Biochemist: What surface does the binder cover on this target, the ribosomal RNA small subunit methyltransferase E from Alphaproteobacteria?

Structural biologist: A largely helical patch and its neighboring loops, including the N-terminus. Aromatic and aliphatic side chains lie there among many charged ones, and the 68-residue minibinder meets them with two helices and its own loops. All structures and outcomes here come from computation, not from experiment.

Biochemist: The target sequence is MKFVPRLFVDDMLGAGVEIEISKAHCHYLFNVLRLEKGESFLAFDGKNGEWRIEIIEASKKHGVGKCATQTRAQDTLPNLTLYFAPIKGHRNDAIIEKATELGAAHIVPIITEHTIVRKTNTEKMRQIVIEAAQQCERLCVPQIHEPISLEQLLANLDKNQTIIFADEAGEGHFDAHSLANASESIGLLVGPEGGFSSSEREMIRDCKQAIATSFGKRILRADTATYAGLTLIQALWGDWKKQT

The starting binder is EEELTPSYRRFFRDQQRRFSRLLMRLDGLDDDDDNAYGNADEDEIDALADAFAEEFQEEFARLIEEER

Co-folded model of the target and the binder:
Amino acid sequence: MKFVPRLFVDDMLGAGVEIEISKAHCHYLFNVLRLEKGESFLAFDGKNGEWRIEIIEASKKHGVGKCATQTRAQDTLPNLTLYFAPIKGHRNDAIIEKATELGAAHIVPIITEHTIVRKTNTEKMRQIVIEAAQQCERLCVPQIHEPISLEQLLANLDKNQTIIFADEAGEGHFDAHSLANASESIGLLVGPEGGFSSSEREMIRDCKQAIATSFGKRILRADTATYAGLTLIQALWGDWKKQT
Amino acid sequence: EEELTPSYRRFFRDQQRRFSRLLMRLDGLDDDDDNAYGNADEDEIDALADAFAEEFQEEFARLIEEER
């Protein structure tokens, strides 16, 4: 019985293309799984779909593979961005892992007045979402952005983006009509666990592209609000809808 | 050949995640790591990968026997 691993690669894949297998992948494929020359794994590059890669050279630290067969054509995800305030520990890792599963195309850490974690390990975050994309079988990896301030976000919004503002102190209701009329992209903005400050709320309220939304009568923690918000957006606007 | 059972798929997914986390710690990327493994040389990485591989194969063999 053979397991066929599925791996994200930096190479541009295509029929007959040869790729150099990274050292990290060589350790997994050749040391752990003990795959050999002539065996195969699956790879995707985020641009050219998923390919079966035939191993043509295998050693502990060096390998060469060749694209044999495209197993899945590239797809396109809805242009969904998560803007979130980083939190401590494995709850932060879970946020970006689950955002990947829920189909986020972009993940942007936002620094607010009440944000406790002000530094991010962007490379660690990238590795976490790469693993999540491999596991959930999506054909692309979310782009992890460098942290920006709330002011920078609001000053530089794409005119075609609608922001859903998850405000635990707000009185708005989730509005399916607002999502049905949303532009070409949607961002979900989730604040820190201490909430947005009064001045921050004023800035967001003055942003014409922002829609303040409460997710019910109970206070949701930042990770729960993220999961709920992304789920509702995908169901009402995104790729959970029936094909039309 | 044979399609993997759900338990085998879960096992392989879990092990791939565990190995990815091991490599992150060895490269000093894990936020909770005190750099015990940051800057591990290639011989240290090889030894840890070999140890992981031996444990992987033993655990998989046990899973196969339990599923029979």
């Amino acid at each position: 019985m053979k397991f066929v691993p599925r791996l994200f690669v930096d190479d541009m894949l295509g029929a007959g293309v040869e790729i150099e297998i990274s050292k990290a992948h060589c350790h997994y494929l050749f040391n752990v799984l003990r795959l050999e020359k002539g065996e195969s794994f699956l790879a995707f590059d985020g641009k050219n779909g998923e390919w079966r890669i035939e191993i043509i050279e295998a050693s502990k630290k060096h390998g060469v593979g060749k694209c044999a067969t495209q197993t899945r054509a590239q797809d396109t995800l809805p242009n969904l961005t998560l803007y979130f305030a980083p939190i401590k520990g494995h709850r932060n890792d879970a946020i970006i892992e689950k955002a990947t599963e829920l189909g986020a195309a972009h993940i942007v850490p936002i620094i607010t007045e009440h944000t406790i974690v002000r530094k991010t390990n962007t490379e660690k975050m990238r590795q976490i979402v790469i693993e999540a994309a491999q596991q959930c079988e999506r054909l692309c990896v979310p782009q992890i952005h460098e942290p920006i301030s709330l002011e920078q976000l609001l000053a530089n919004l794409d005119k075609n983006q609608t922001i859903i503002f998850a405000d635990e102190a707000g009185e708005g209701h989730f509005d399916a009509h607002s999502l049905a009329n949303a532009s070409e992209s949607i961002g979900l903005l989730v604040g820190p666990e201490g909430g947005f400050s009064s001045s921050e709320r004023e800035m967001i309220r003055d942003c014409k592209q922002a829609i303040a939304t409460s997710f019910g009568k109970r206070i949701l923690r930042a990770d729960t609000a993220t999961y709920a918000g992304l789920t509702l957006i995908q169901a009402l606007w995104g790729d959970w809808k029936k094909q039309t | 050949e044979e399609e993997l059972t759900p338990s085998y798929r879960r096992f392989f997914r879990d092990q791939q995640r565990r190995f990815s986390r091991l490599l992150m710690r060895l490269d000093g990327l894990d936020d909770d790591d005190d750099n015990a493994y940051g800057n591990a040389d290639e011989d240290e990485i090889d030894a840890l990968a070999d140890a992981f591989a031996e444990e992987f194969q033993e655990e998989f063999a046990r899973l196969i026997e339990e599923e029979r």

Each design is compared with the parent, the best so far. What about binder Leu4 to Thr? This loop leucine rests against target Met1 and Phe3.

Structural biologist: The calculation is indifferent, so Leu4 stays. Threonine only grazes target Lys2, and binder Tyr8 loses Met1, suggesting that these contacts matter little.

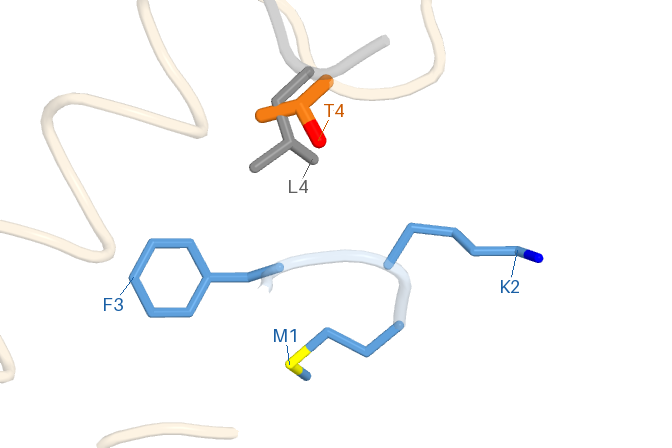
Binder Leu4 to Thr near target Met1, Lys2 and Phe3, with the old side chain gray, the new one orange and target residues blue. In every panel, a dashed line is a polar contact in that particular model; the description keeps to bonds found in a majority of the models.

Biochemist: In helix 2, binder Gln57 hydrogen-bonds to the backbone of target Val32. What does Gln57 to His do?

Structural biologist: It is favored by the calculation and becomes the parent. Histidine keeps the hydrogen bond and also lies against target Arg34. The ring probably adds contact surface while still supplying a polar group.

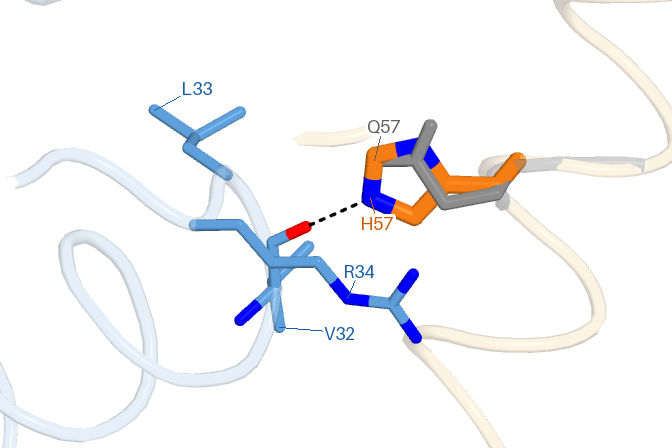
Binder Gln57 to His beside target Val32, Leu33 and Arg34.

Biochemist: And binder Glu3 to Met, at a loop position with no lasting hold on the target?

Structural biologist: The result is essentially unchanged. Methionine finds no partner either, and Glu3 remains.

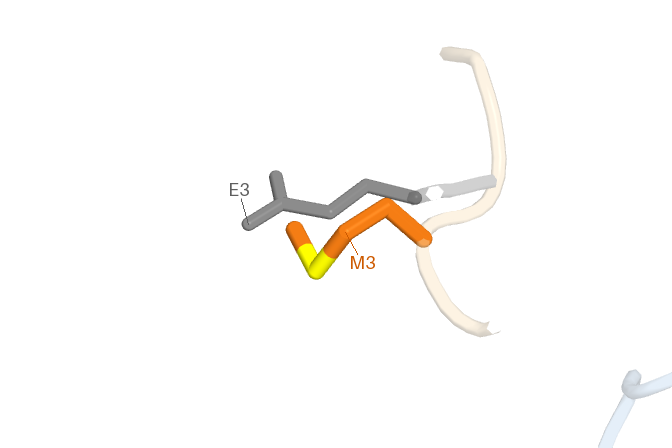
Binder Glu3 to Met, with no target residue near enough to draw.

Biochemist: Binder Asp27, in helix 1, also has no regular target contact. How does Asp27 to Thr fare?

Structural biologist: The calculation favors it, and it is carried forward. Threonine makes no stable contact itself, but binder Arg21 gains a salt bridge to target Glu97, while binder Leu29 and Asp30 settle against target Gln127 and Lys124, respectively. The effect may be indirect, through the seating of the adjoining loop.

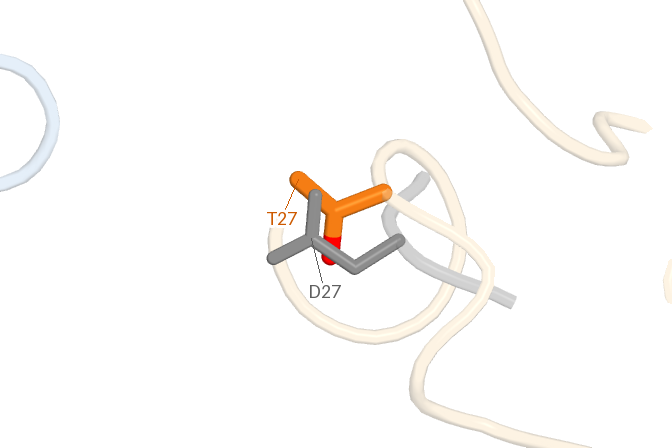
Binder Asp27 to Thr, with no target residue within drawing range.

Biochemist: Take binder Arg17 to Tyr, Ser20 to Tyr and Phe56 to Leu together. Arg17 pairs with target Glu97 and contacts Glu131, Ser20 brushes Glu131, and Phe56 covers Val32 and Leu33.

Structural biologist: The combination is neutral and is not kept. Tyr17 hydrogen-bonds to Glu97 in place of the salt bridge. Tyr20 reaches target Leu7, Ala24, His25 and Tyr28, hydrogen-bonding to His25, while Leu56 scarcely meets Val32. Gains and losses may cancel.

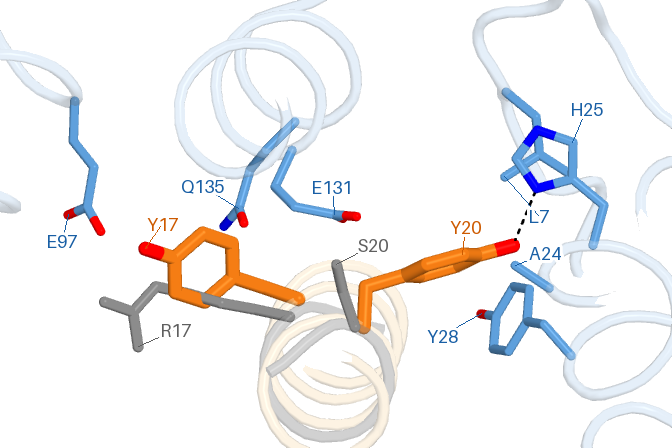
Binder Arg17 to Tyr and Ser20 to Tyr among target Leu7, Ala24, His25, Tyr28, Glu97, Glu131 and Gln135.

Biochemist: What of binder Ser20 to Phe with Ala49 to Val? The helix 1 serine skims target Glu131, and the helix 2 alanine touches Asn31.

Structural biologist: This pair is favored by the calculation, giving a new parent. Phe20 nestles against target Leu7, Ala24, His25 and Tyr28, and Val49 contacts His27 as well as Asn31. Binder Gln16 gains hydrogen bonds to target Tyr28 and Glu131, though binder Asp46 and Asp50 lose theirs to Asn31. Burying more nonpolar surface plausibly helps, but neither edit can be credited alone.

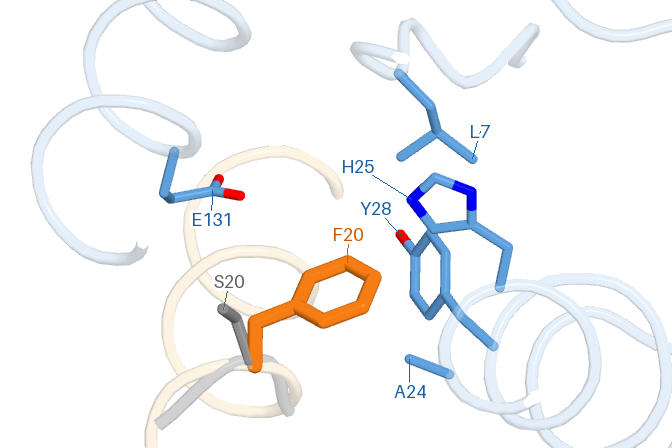
Binder Ser20 to Phe with target Leu7, Ala24, His25, Tyr28 and Glu131.

Biochemist: Does binder Glu2 to Pro matter? That loop glutamate has no consistent target partner.

Structural biologist: It makes no appreciable difference, so the parent stands. Proline only brushes target Met1, and binder Met24 slips off target Lys124.

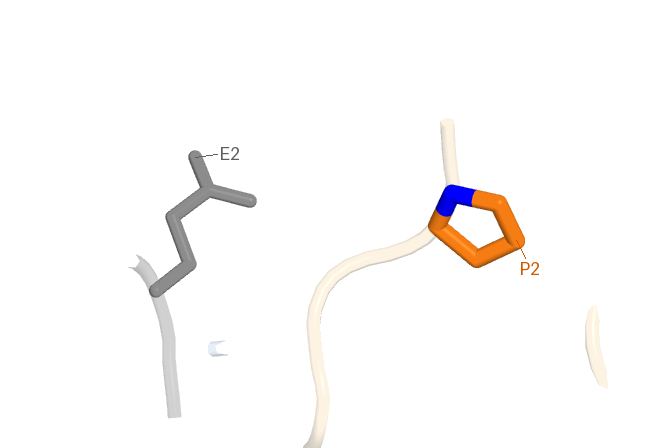
Binder Glu2 to Pro, with the old binder overlaid on the new pose and no target residue close enough to show.

Biochemist: Consider binder Phe12 to Tyr, Leu29 to Ile and Asp31 to Glu. Phe12 lies against target Phe3. In the loop, Leu29 contacts target Glu123, Lys124 and Gln127, and both its backbone and Asp31 hydrogen-bond to Asn121.

Structural biologist: The calculation has no preference, and none is retained. Tyr12 still meets Phe3, Ile29 loses only Gln127, and Glu31 gives up its hydrogen bond. These conservative changes seem tolerated as a group.

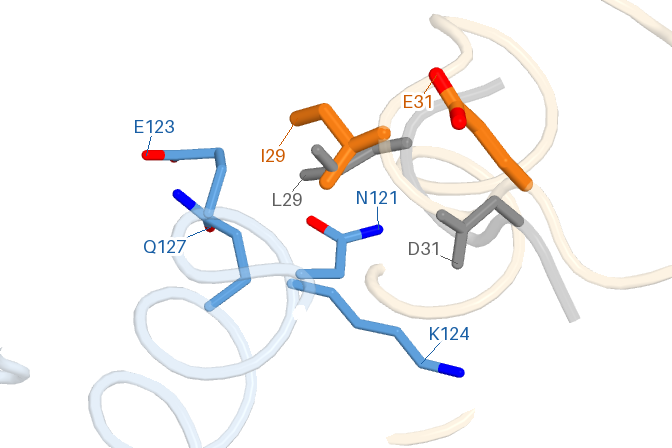
Binder Leu29 to Ile and Asp31 to Glu near target Asn121, Glu123, Lys124 and Gln127.

Biochemist: And binder Arg17 to Met alone? The arginine has that salt bridge to target Glu97 and leans on Glu131.

Structural biologist: It comes out level, and Arg17 stays. Methionine makes only glancing contact with Glu97, Glu131 and Gln135, and binder Gln16 loses Glu131. The salt bridge appears dispensable, perhaps because binder Arg21 also pairs with Glu97.

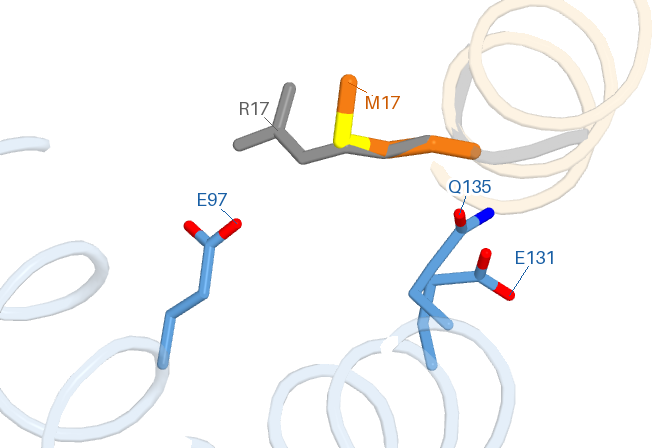
Binder Arg17 to Met facing target Glu97, Glu131 and Gln135.

Biochemist: How about binder Phe12 to His, Leu29 to Ile and Ala40 to Leu? Phe12 touches target Phe3, Leu29 meets Asn121, Glu123, Lys124 and Gln127, and Ala40 sits in a loop without a steady partner.

Structural biologist: The calculation favors this design, so all three enter the parent. His12 keeps Phe3, Ile29 again loses Gln127, and Leu40 stays unengaged. Binder Arg21 gains contact with target Ile128. These contacts do not clearly explain the gain, and no edit is isolated.

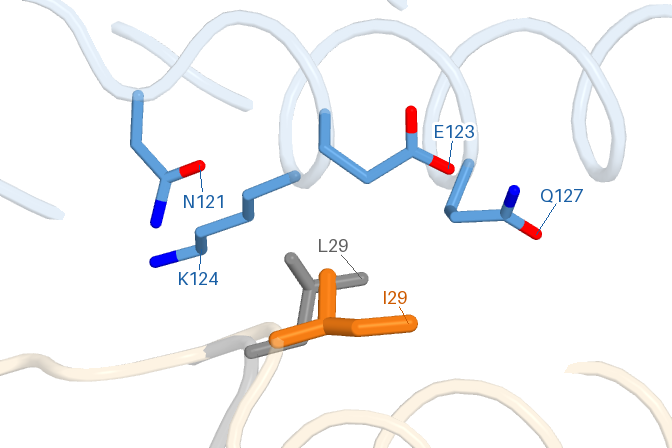
Binder Leu29 to Ile alongside target Asn121, Glu123, Lys124 and Gln127.

Biochemist: Binder Gln16, in helix 1, hydrogen-bonds to target Tyr28 and Glu131, and Asp31 to Asn121. What happens with Gln16 to Asn plus Asp31 to Leu?

Structural biologist: The pair is disfavored by the calculation and is dropped. The shorter Asn16 keeps Tyr28 but exchanges Glu131 for Gln135, and Leu31 loses hold of the target. Either change could be responsible, although Asp31's hydrogen bond was lost earlier without a net cost.

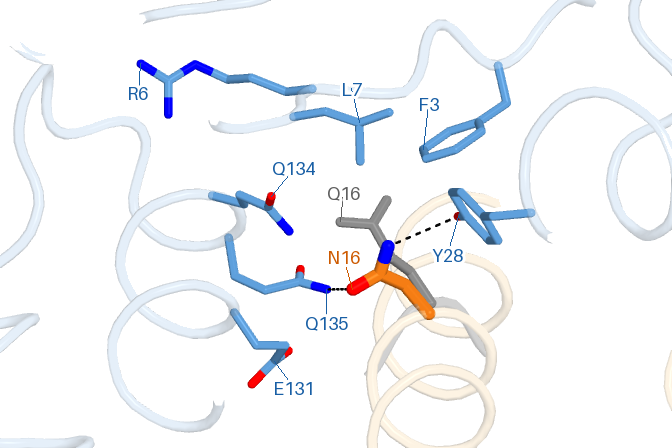
Binder Gln16 to Asn amid target Phe3, Arg6, Leu7, Tyr28, Glu131, Gln134 and Gln135.

Biochemist: What about binder Met24 to Arg? This helix 1 methionine lies along target Lys124 and Gln127.

Structural biologist: It is neither favored nor disfavored, so Met24 remains. Arginine keeps Gln127 and forms a salt bridge with target Glu131, but binder Gln16 loses Glu131 and Arg17 loses its bridge to Glu97. The new pairing seems merely to replace others.

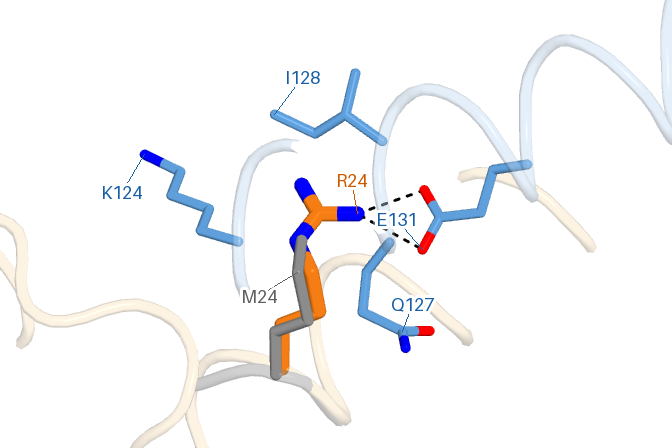
Binder Met24 to Arg near target Lys124, Gln127, Ile128 and Glu131.

Biochemist: Suppose binder Gln16 to Pro comes with Asp32 to Glu. Gln16 links target Tyr28 and Glu131, and Asp32, in the loop, forms a salt bridge with Lys124.

Structural biologist: That is strongly disfavored by the calculation, and the parent is kept. The complex cannot be modelled reliably, so new contacts are unknown. Proline could distort helix 1 and cannot make glutamine's hydrogen bonds, making it the likelier cause, though the edits are not separated.

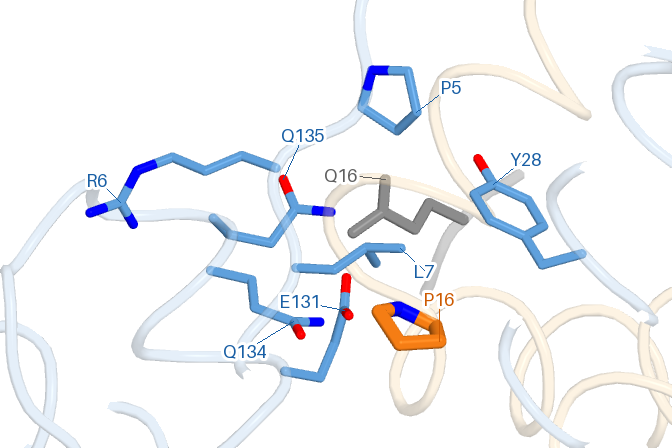
Binder Gln16 to Pro, overlaid on the parent's pose, with target Pro5, Arg6, Leu7, Tyr28, Glu131, Gln134 and Gln135.

Biochemist: And binder Phe19 to Leu with Phe20 to Leu? Phe19 contacts target His27, Tyr28 and Val32, and Phe20 contacts Leu7, His25 and Tyr28.

Structural biologist: The calculation disfavors this heavily, and both rings stay. No trustworthy binding arrangement emerges. Leucine is hydrophobic but smaller and not flat, so the pair probably fits poorly around Tyr28. Which replacement costs more is unresolved.

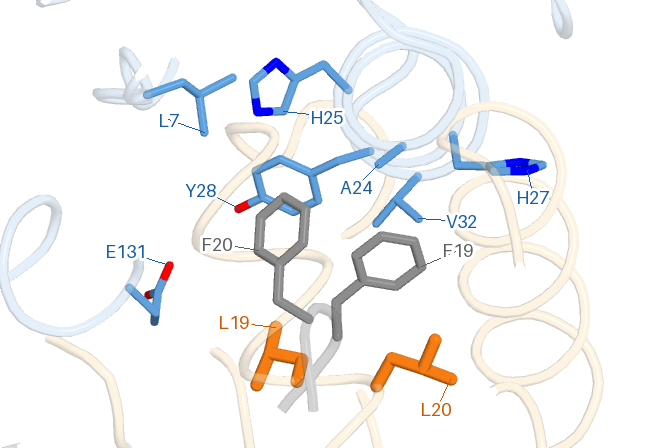
Binder Phe19 to Leu and Phe20 to Leu, overlaid on the parent's pose, with target Leu7, Ala24, His25, His27, Tyr28, Val32 and Glu131.

Biochemist: How does binder Phe56 to His compare? That helix 2 ring covers target Val32 and Leu33.

Structural biologist: About evenly, and Phe56 is retained. Histidine keeps Val32 but not Leu33, suggesting that the Leu33 contact contributes little.

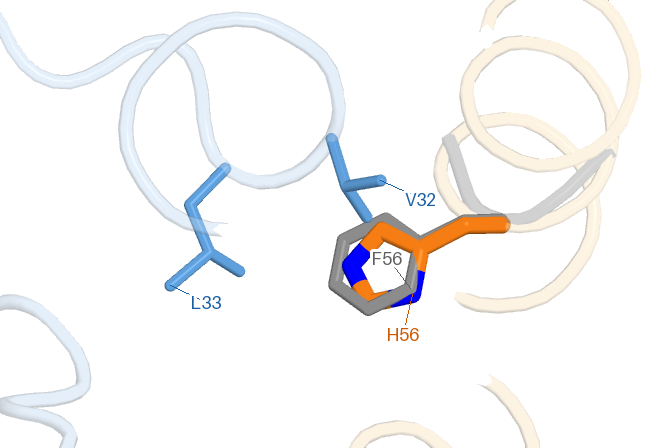
Binder Phe56 to His next to target Val32 and Leu33.

Biochemist: Which design is best overall?

Structural biologist: The one carrying Phe12 to His, Ser20 to Phe, Asp27 to Thr, Leu29 to Ile, Ala40 to Leu, Ala49 to Val and Gln57 to His. The calculation strongly favors it over the start, and its interface is predicted with confidence.

Its sequence is EEELTPSYRRFHRDQQRRFFRLLMRLTGIDDDDDNAYGNLDEDEIDALVDAFAEEFHEEFARLIEEER

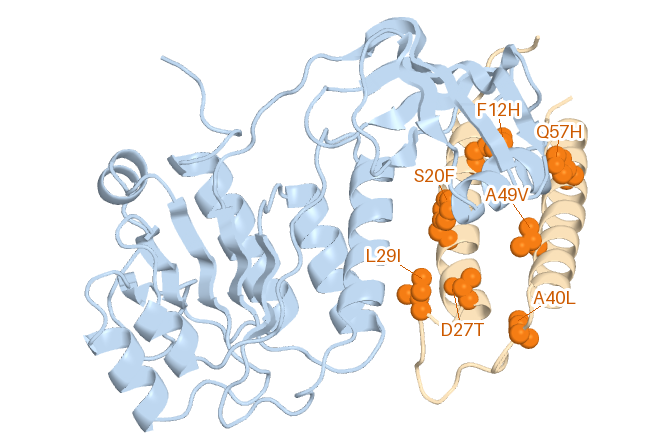
The whole final complex, with the target pale blue, the binder pale orange and side chains that differ from the start as orange spheres.

Biochemist: So what does this target want from a binder?

Structural biologist: The predictions favor aromatic rings at binder positions 19 and 20 around target Tyr28, with a glutamine at 16 long enough to hydrogen-bond to both Tyr28 and Glu131. In helix 2, they favor histidine at 57, reaching the target's Val32 backbone and Arg34, and the best design sets nonpolar Val49, Phe52, Ala53 and Phe56 along target His27, Asn31, Val32 and Leu33. Threonine is preferred to aspartate at binder position 27, beside an acidic loop that meets target Asn121 and Lys124.

Binder positions 2 to 4, 17, 24 and 56 tolerate the replacements tried. The changes to avoid, on these predictions, are shrinking both central rings to leucine and, less certainly because each came with another edit, shortening Gln16 or putting proline in its place.